Designing a minibinder against a Halogranum RCK domain protein

A leucine, the second of an adjacent pair on a target helix, marked a site that mixed greasy side chains with polar and acidic ones. The target was an RCK N-terminal domain-containing protein from Halogranum, possibly just one domain of it, and the binder had 79 residues. All structures and binding outcomes here were computed predictions, not assay results.

The target sequence: MGHDIVIVGGGVVGEALAGAFERASVEVVYLDTDSRAVDRAAESGVDAQLVETSEATALDHVSAEDVDIAIVASSEDSRNLLVAQLLQVRRARRVVALVNDPNNVDLFVDAGVEPVCATSALVSALDDRRRTTRDDAPQRTRVAGEVDRSDDASDSGVDA

The starting binder: KFEKKVDKILKKVKKLKKKYKKNKKAKKEIKRFKKRIKRSWKLISQDKDNSEELFEEFVDAYETKFKELEEKLEKEAKK

This is the structural model for those sequences.
């Protein structure tokens, strides 16, 4: 019972997250106003639905009380905060939003929206890689930039 | 257009603050509410890609949140 997750918009991040949850057999629905994003998610096997008016009305198309978590993960903090607050009015039980600018984290918390700060999440993921023991036959320990390639100039130690 | 509607809510918040000026707990809640709407609006209004429908829903949501705050403070004052 209970729908696990609704993902409301979020562009590339939202699509990728929906796909990851689908592969993990997590019950997810992906809702977006952009028909191309909906089509791409559906091609990946995701339950993807087009919402005609606004992302915030997405919960009107599903039973909001049946959703465990609503996730808003676009690249724009303004949109994430706006949509998250609208989902609260529609009685989503738990709203999680991506926060791209760390300076906005306290605003999301004050609004009752659970933030996931991109910087903190990245730091945590990289720290987990540092602490994970594994077979290092090719002498690739501590070359984070080669492993991730997500941010070679800033945190990989490429310059060091 | 929407800035005027937000300002109207802020005027109501100002009146509510005067009503509860001797209640330290209520003042904190009203101050937090004021900070939330002002900061949210500042962030949201800078993004020109947000649609008019979303702005309308933002205003409606904060009108609802304000009435909920009023009701909460009235109930707490009667205890």
């Amino acid at each position: 019972m209970g729908h696990d997750i609704v993902i409301v918009g979020g562009g590339v991040v939202g699509e990728a997250l929906a796909g990851a949850f689908e592969r993990a057999s997590v019950e997810v629905v992906y809702l977006d106003t952009d028909s191309r994003a909906v089509d791409r998610a559906a091609e990946s096997g995701v339950d993807a639905q087009l919402v005609e008016t606004s992302e915030a009305t997405a919960l009107d198309h599903v039973s909001a009380e049946d959703v465990d978590i609503a996730i808003v993960a676009s690249s724009e903090d303004s949109r994430n905060l706006l949509v998250a607050q609208l989902l609260q009015v529609r009685r989503a039980r738990r709203v999680v939003a991506l926060v791209n600018d760390p300076n906005n984290v306290d605003l999301f918390v004050d609004a009752g929206v659970e933030p996931v700060c991109a910087t903190s999440a990245l730091v945590s993921a990289l720290d987990d890689r540092r602490r994970t023991t594994r077979d290092d036959a090719p002498q690739r320990t501590r070359v984070a930039g080669e492993v991730d390639r997500s941010d070679d100039a800033s945190d990989s130690g490429v310059d060091a | 257009k929407f800035e005027k509607k937000v300002d109207k809510i802020l005027k109501k918040v100002k009146k509510l603050k005067k009503k509860y000026k001797k209640n330290k707990k209520a003042k904190k809640e009203i101050k937090r509410f004021k900070k939330r709407i002002k900061r949210s609006w500042k962030l949201i209004s800078q993004d020109k890609d947000n649609s008019e429908e979303l702005f309308e829903e933002f205003v409606d949501a904060y009108e609802t949140k304000f009435k909920e705050l009023e009701e909460k403070l009235e109930k707490e004052a009667k205890k």

That leucine was L82. The binder's helix 2 lay against the target's S78, L81, L82, L107 and D110, the following loop approached S78, and helix 3 reached L82, Q85 and L86.

Trial 1. L54S, in binder helix 3, gave what was probably a better binder, by prediction. The leucine had rested on the target's S54 and L82, while the serine only grazed E55 and L82. Contacts alone did not explain the gain, though the spot may have disfavored bulk. L54S entered the working design.

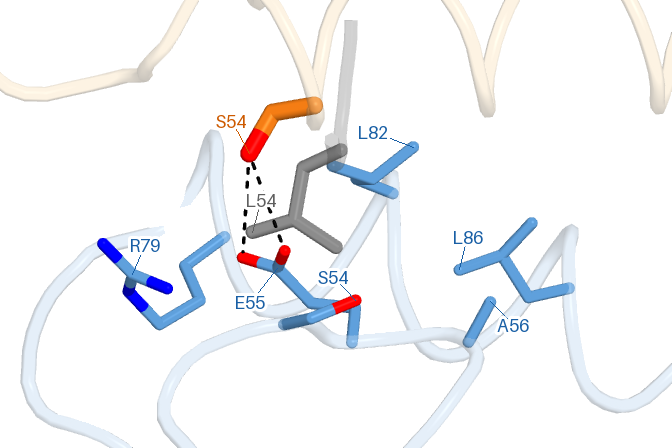
L54S is shown near target S54, E55 and L82, with the old side chain gray, the new one orange and target residues blue. Only one of the repeated predictions is pictured each time, with dashes for its possible hydrogen bonds; the text goes by what most predictions agree on, which may be fewer bonds.

Trial 2. Given R39F in helix 2 and D47E in the loop, the binder was expected to bind far worse. Phenylalanine kept the contact with target L107 but lost the arginine's salt bridges to D106 and D110. Glutamate dropped the hydrogen bond to target S78 and stayed near the like-charged E76. Either loss could have mattered, and both changes were discarded.

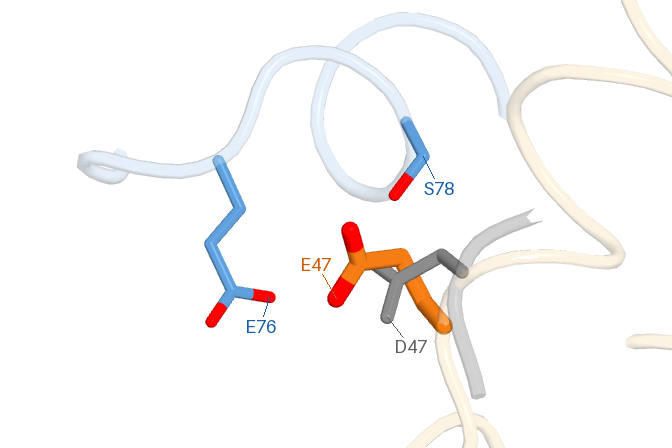
D47E is shown beside target E76 and S78.

Trial 3. With A61M and Y62V in helix 3, the predicted hold on the target loosened sharply. Methionine lay against target Q85 and V89, where alanine had made little contact. Valine, however, lost the tyrosine's packing and hydrogen bond with Q85. That was a plausible cause, although it was never tested alone. The pair was rejected.

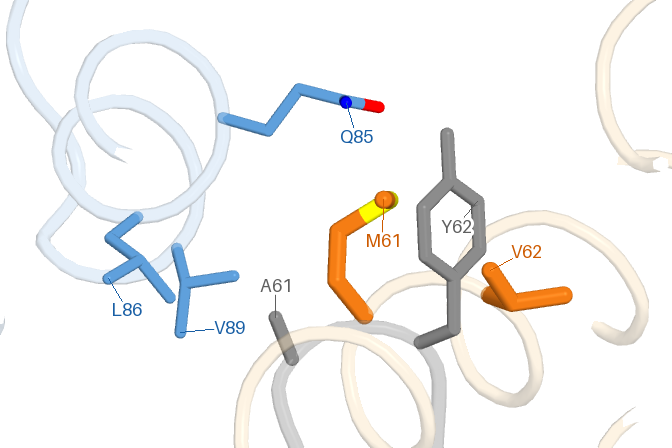
A61M and Y62V are shown with target Q85, L86 and V89.

Trial 4. The variant with R39N and D47L, modelled on the target, seemed about as strong a binder. Asparagine still touched target L107 but gave up both salt bridges. Leucine traded the hydrogen bond to target S78 for packing across S78, R79 and L82, and removed a negative charge near E76. Gains and losses may have cancelled, and the working design stood.

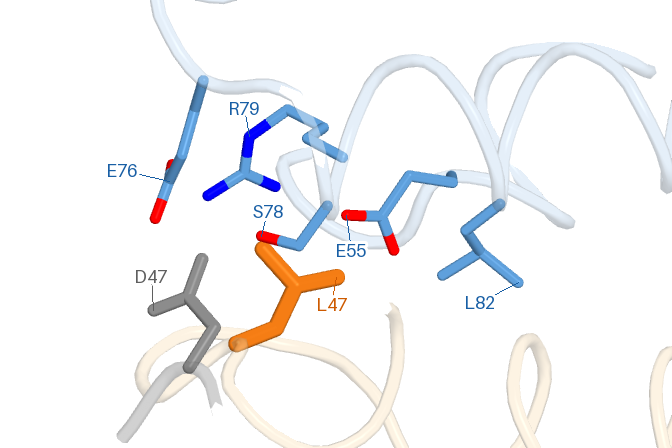
D47L is shown with target E76, S78, R79 and L82.

Trial 5. Next came F58Y and A61Y in helix 3, and predicted binding was diminished. Binder residue 58 still rested on target L82, while Y61 reached Q85 and V89 and hydrogen-bonded to Q88. Meanwhile, the binder's K35, S40 and T64 lost contacts with target D110, Q85 and V89, respectively. The extra bulk may have disturbed the fit, and neither tyrosine was kept.

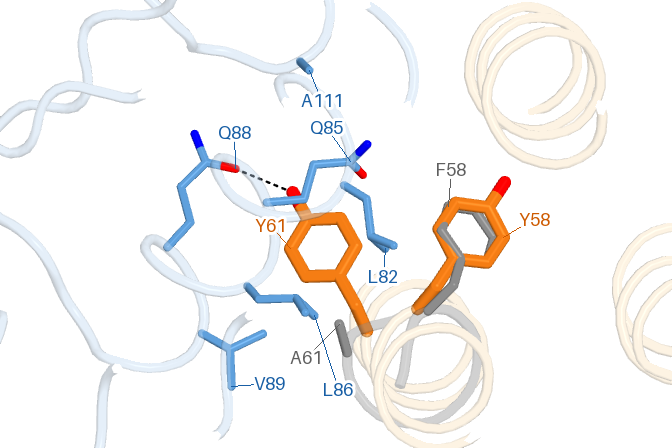
F58Y and A61Y are shown with target L82, Q85, Q88 and V89.

Trial 6. The N50M and A61V changes seemed to help predicted binding. In the loop, methionine settled against target S78 and R79, which asparagine had only brushed. Valine, compact and nonpolar, covered target Q85, L86 and V89. Both apparently filled loosely packed spots, so the credit could not be divided. Both joined the working design.

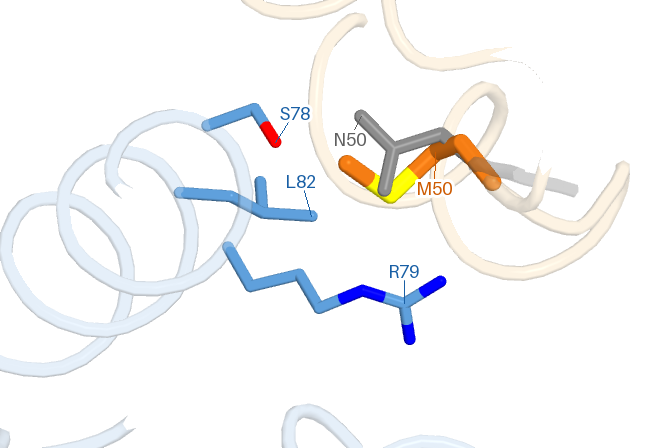
N50M is shown with target S78, R79 and L82.

Trial 7. L43R in helix 2, with S51Y in the loop, was predicted to be roughly neutral. The leucine had touched target D77, S78, L81, N104 and L107. Arginine retained L81 and L107 and added hydrogen bonds to S78, its long stem perhaps standing in for leucine. Binder position 51 had no lasting contact before or after. Neither change was adopted.

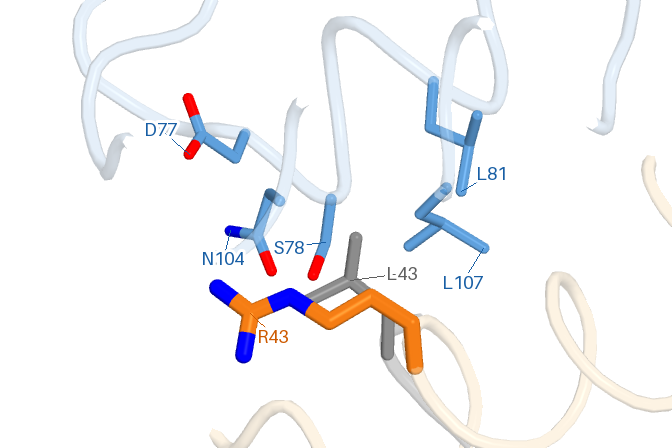
L43R is shown among target D77, S78, L81, N104 and L107.

Trial 8. If given R39I and L43S, the binder was predicted to bind much worse. Isoleucine kept target L107 but could not pair with D106 or D110. Serine barely reached target S78, vacating the leucine's broad patch, and the binder's D47 and M50 also lost their packing on S78. Since trial 4 had tolerated losing R39, the small serine was the likelier culprit, though this was not isolated. Both were dropped.

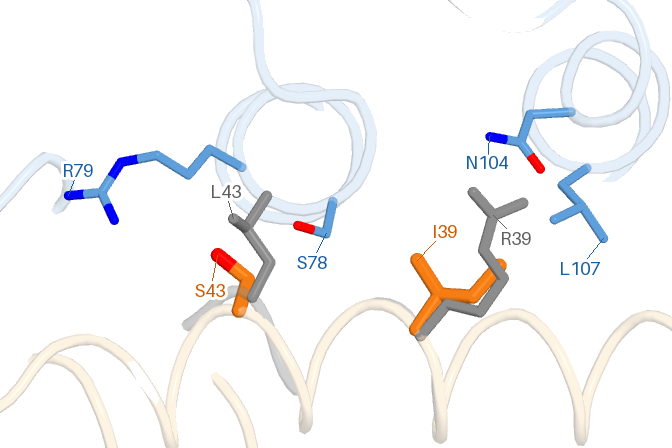
R39I and L43S are shown with target S78, R79, N104 and L107, with the old binder laid onto the new pose.

Trial 9. With F58Y alone, the modelled grip loosened greatly. Phenylalanine had packed on target L82, but tyrosine hardly met it. The binder's R39 also lost its bridge to target D110, and L43 its contact with L107. The added hydroxyl presumably suited this greasy spot poorly, which also fitted trial 5. F58 stayed.

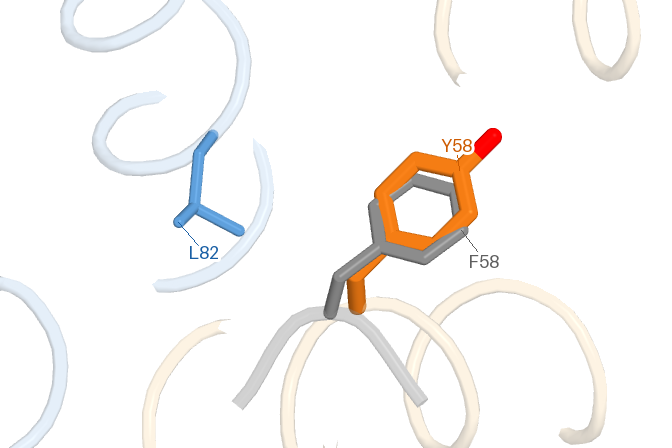
F58Y is shown beside target L82.

Trial 10. The variant with M50P in the loop and K65L in helix 3 appeared a far weaker binder in the model. Proline lost the methionine's contacts with target S78 and R79, and may have constrained the loop. Lysine had lain along target Q85 and V89 and hydrogen-bonded to Q88, whereas the shorter leucine only skimmed the first two. Neither change was retained.

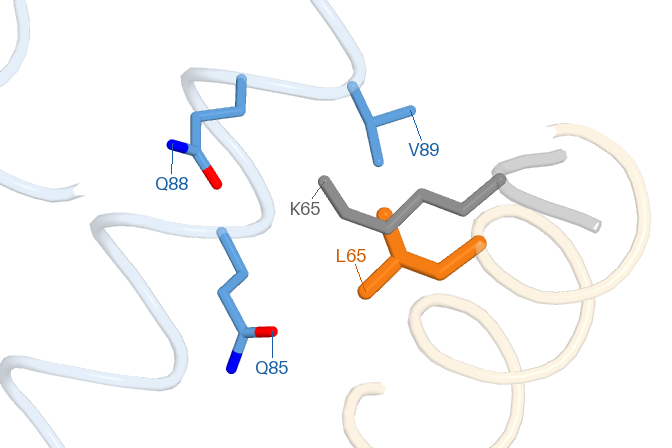
K65L is shown with target Q85, Q88 and V89.

Trial 11. E53R and S54I were examined together in binder helix 3, and predicted binding was greatly diminished. Arginine, like the glutamate before it, scarcely touched the target's S54 and T57. Isoleucine added packing on target E55 and L82. No lost contact explained the result, but either the charge reversal or renewed bulk at binder position 54 could have contributed. The pair was set aside.

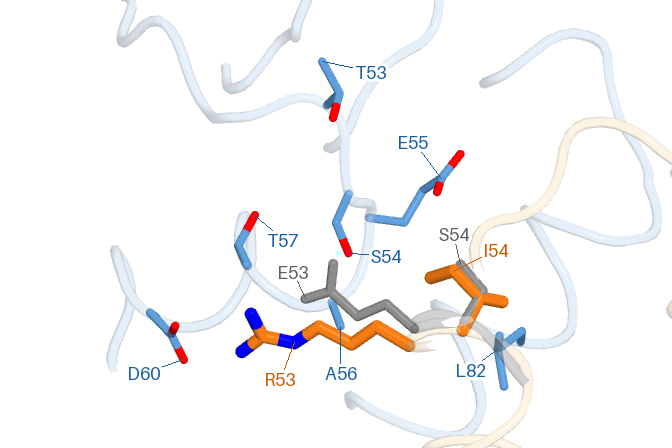
E53R and S54I are shown with target S54, E55, T57 and L82.

Trial 12. The D47Q and E57L changes seemed to hurt predicted binding. Glutamine kept the hydrogen bond to target S78 and removed the repulsion from E76, but surrendered the aspartate's salt bridge with R79. In helix 3, leucine added target L82 to the glutamate's contacts with A56 and L86. That extra packing did not rescue the pair, which was discarded.

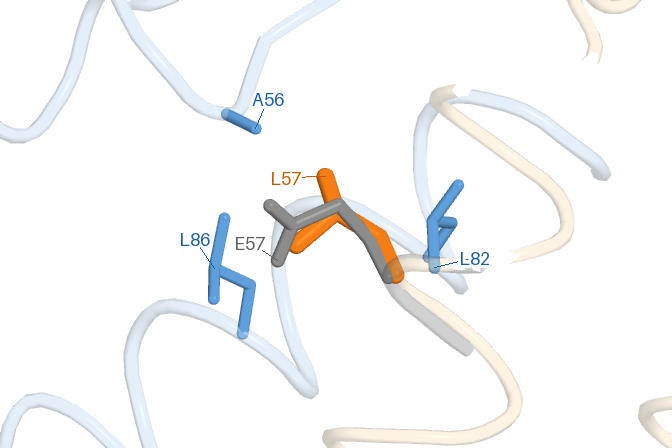
E57L is shown with target A56, L82 and L86.

Trial 13. E53Q was probably a neutral change for predicted binding. The glutamate had barely met the target's S54 and T57, and glutamine formed a hydrogen bond to that serine. The negative charge therefore seemed dispensable at this peripheral position. The working design kept E53.

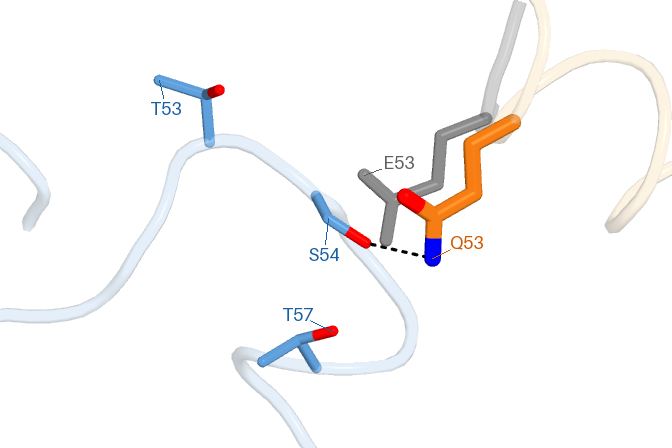
E53Q is shown with target T53, S54 and T57.

Trial 14. Given S54Y, the binder was expected to bind worse. Its serine had only grazed target L82, while tyrosine packed on the target's S54 and L82 and hydrogen-bonded to both the backbone and side chain of E55. Elsewhere, binder R39 lost its bridge to target D110. Alongside the leucine and isoleucine results, this suggested that bulk here cost more than its contacts repaid. The serine remained.

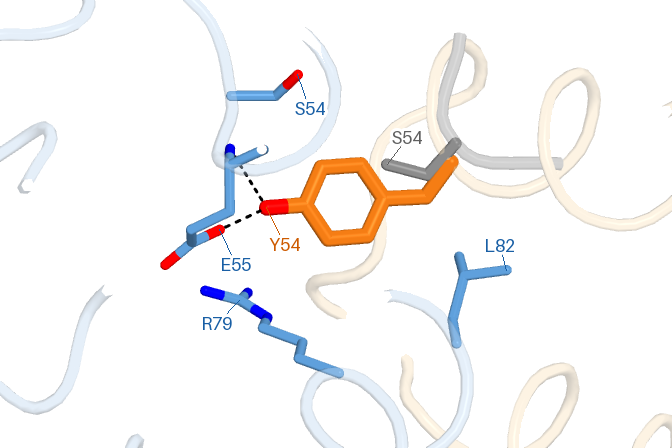
S54Y is shown with target S54, E55, R79 and L82.

Trial 15. With S40T in helix 2 and D47E, the predicted hold loosened markedly. Threonine lost the serine's hydrogen bond to target Q85. Glutamate kept the bonds to target S78 and R79 and added one to the R79 backbone, but binder M50 left S78, and R36 and R39 lost contacts with target A111 and D110. D47E had now appeared in two large declines, though never alone. Both changes were rejected.

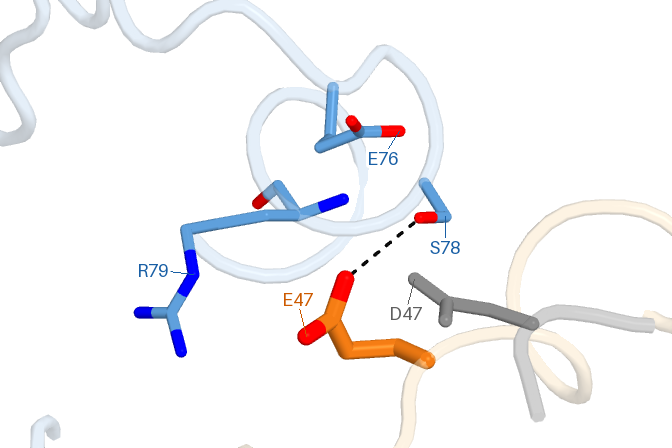
D47E is shown with target E76, S78 and R79.

Trial 16. The variant with L43F and E68R, modelled in complex, was seemingly a stronger binder. Phenylalanine covered target D77, S78, N104 and L107, while the neighboring binder I44 took over the contact with L81. In helix 3, glutamate had made no stable contact, but arginine lay against target V89 and R91 and hydrogen-bonded to the V89 backbone, despite sharing R91's charge. Either the broad ring or the longer reach could have helped, and both were kept.

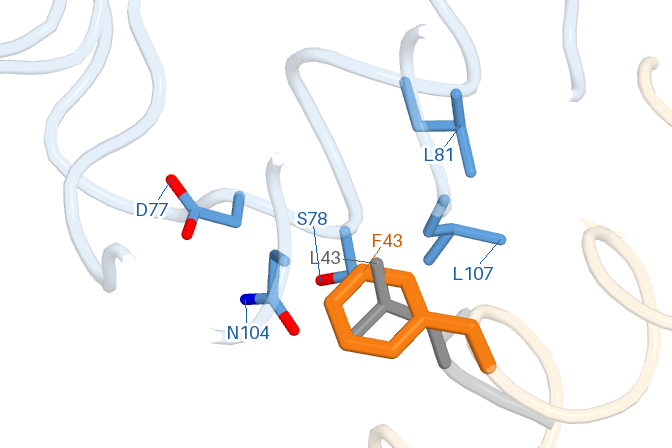
L43F is shown among target D77, S78, L81, N104 and L107.

This last design was the best overall, carrying L43F, N50M, L54S, A61V and E68R. It was predicted to bind far better than the starting binder, and its interface was modelled with confidence.

The final binder: KFEKKVDKILKKVKKLKKKYKKNKKAKKEIKRFKKRIKRSWKFISQDKDMSEESFEEFVDVYETKFKRLEEKLEKEAKK

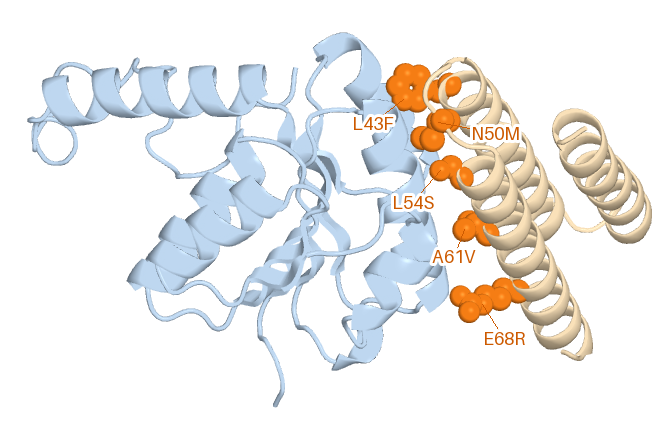
The final complex is shown with the target pale blue, the binder pale orange and the side chains that differ from the start as orange spheres.

The predictions favored a well-fitted nonpolar cover for the target's L81, L82, L86, V89 and L107. On the binder, that meant a substantial side chain such as phenylalanine at 43, isoleucine at 44, methionine at 50, phenylalanine at 58 and compact valine at 61, with a small serine at 54.

Around that core, the favored design placed binder K35, R36 and R39 by target D110, although R39 was replaceable in one pairing. Binder D47 bonded to target S78, Y62 to Q85, K65 to Q88 and R68 to the backbone of V89.

The clearest things to avoid were tyrosine at binder position 58 and bulk at 54. On the weaker evidence of paired changes, the predictions also disfavored shrinking 43 or 62, threonine at 40, glutamate at 47, proline at 50 and leucine at 65. Extra contacts alone did not reliably improve predicted binding.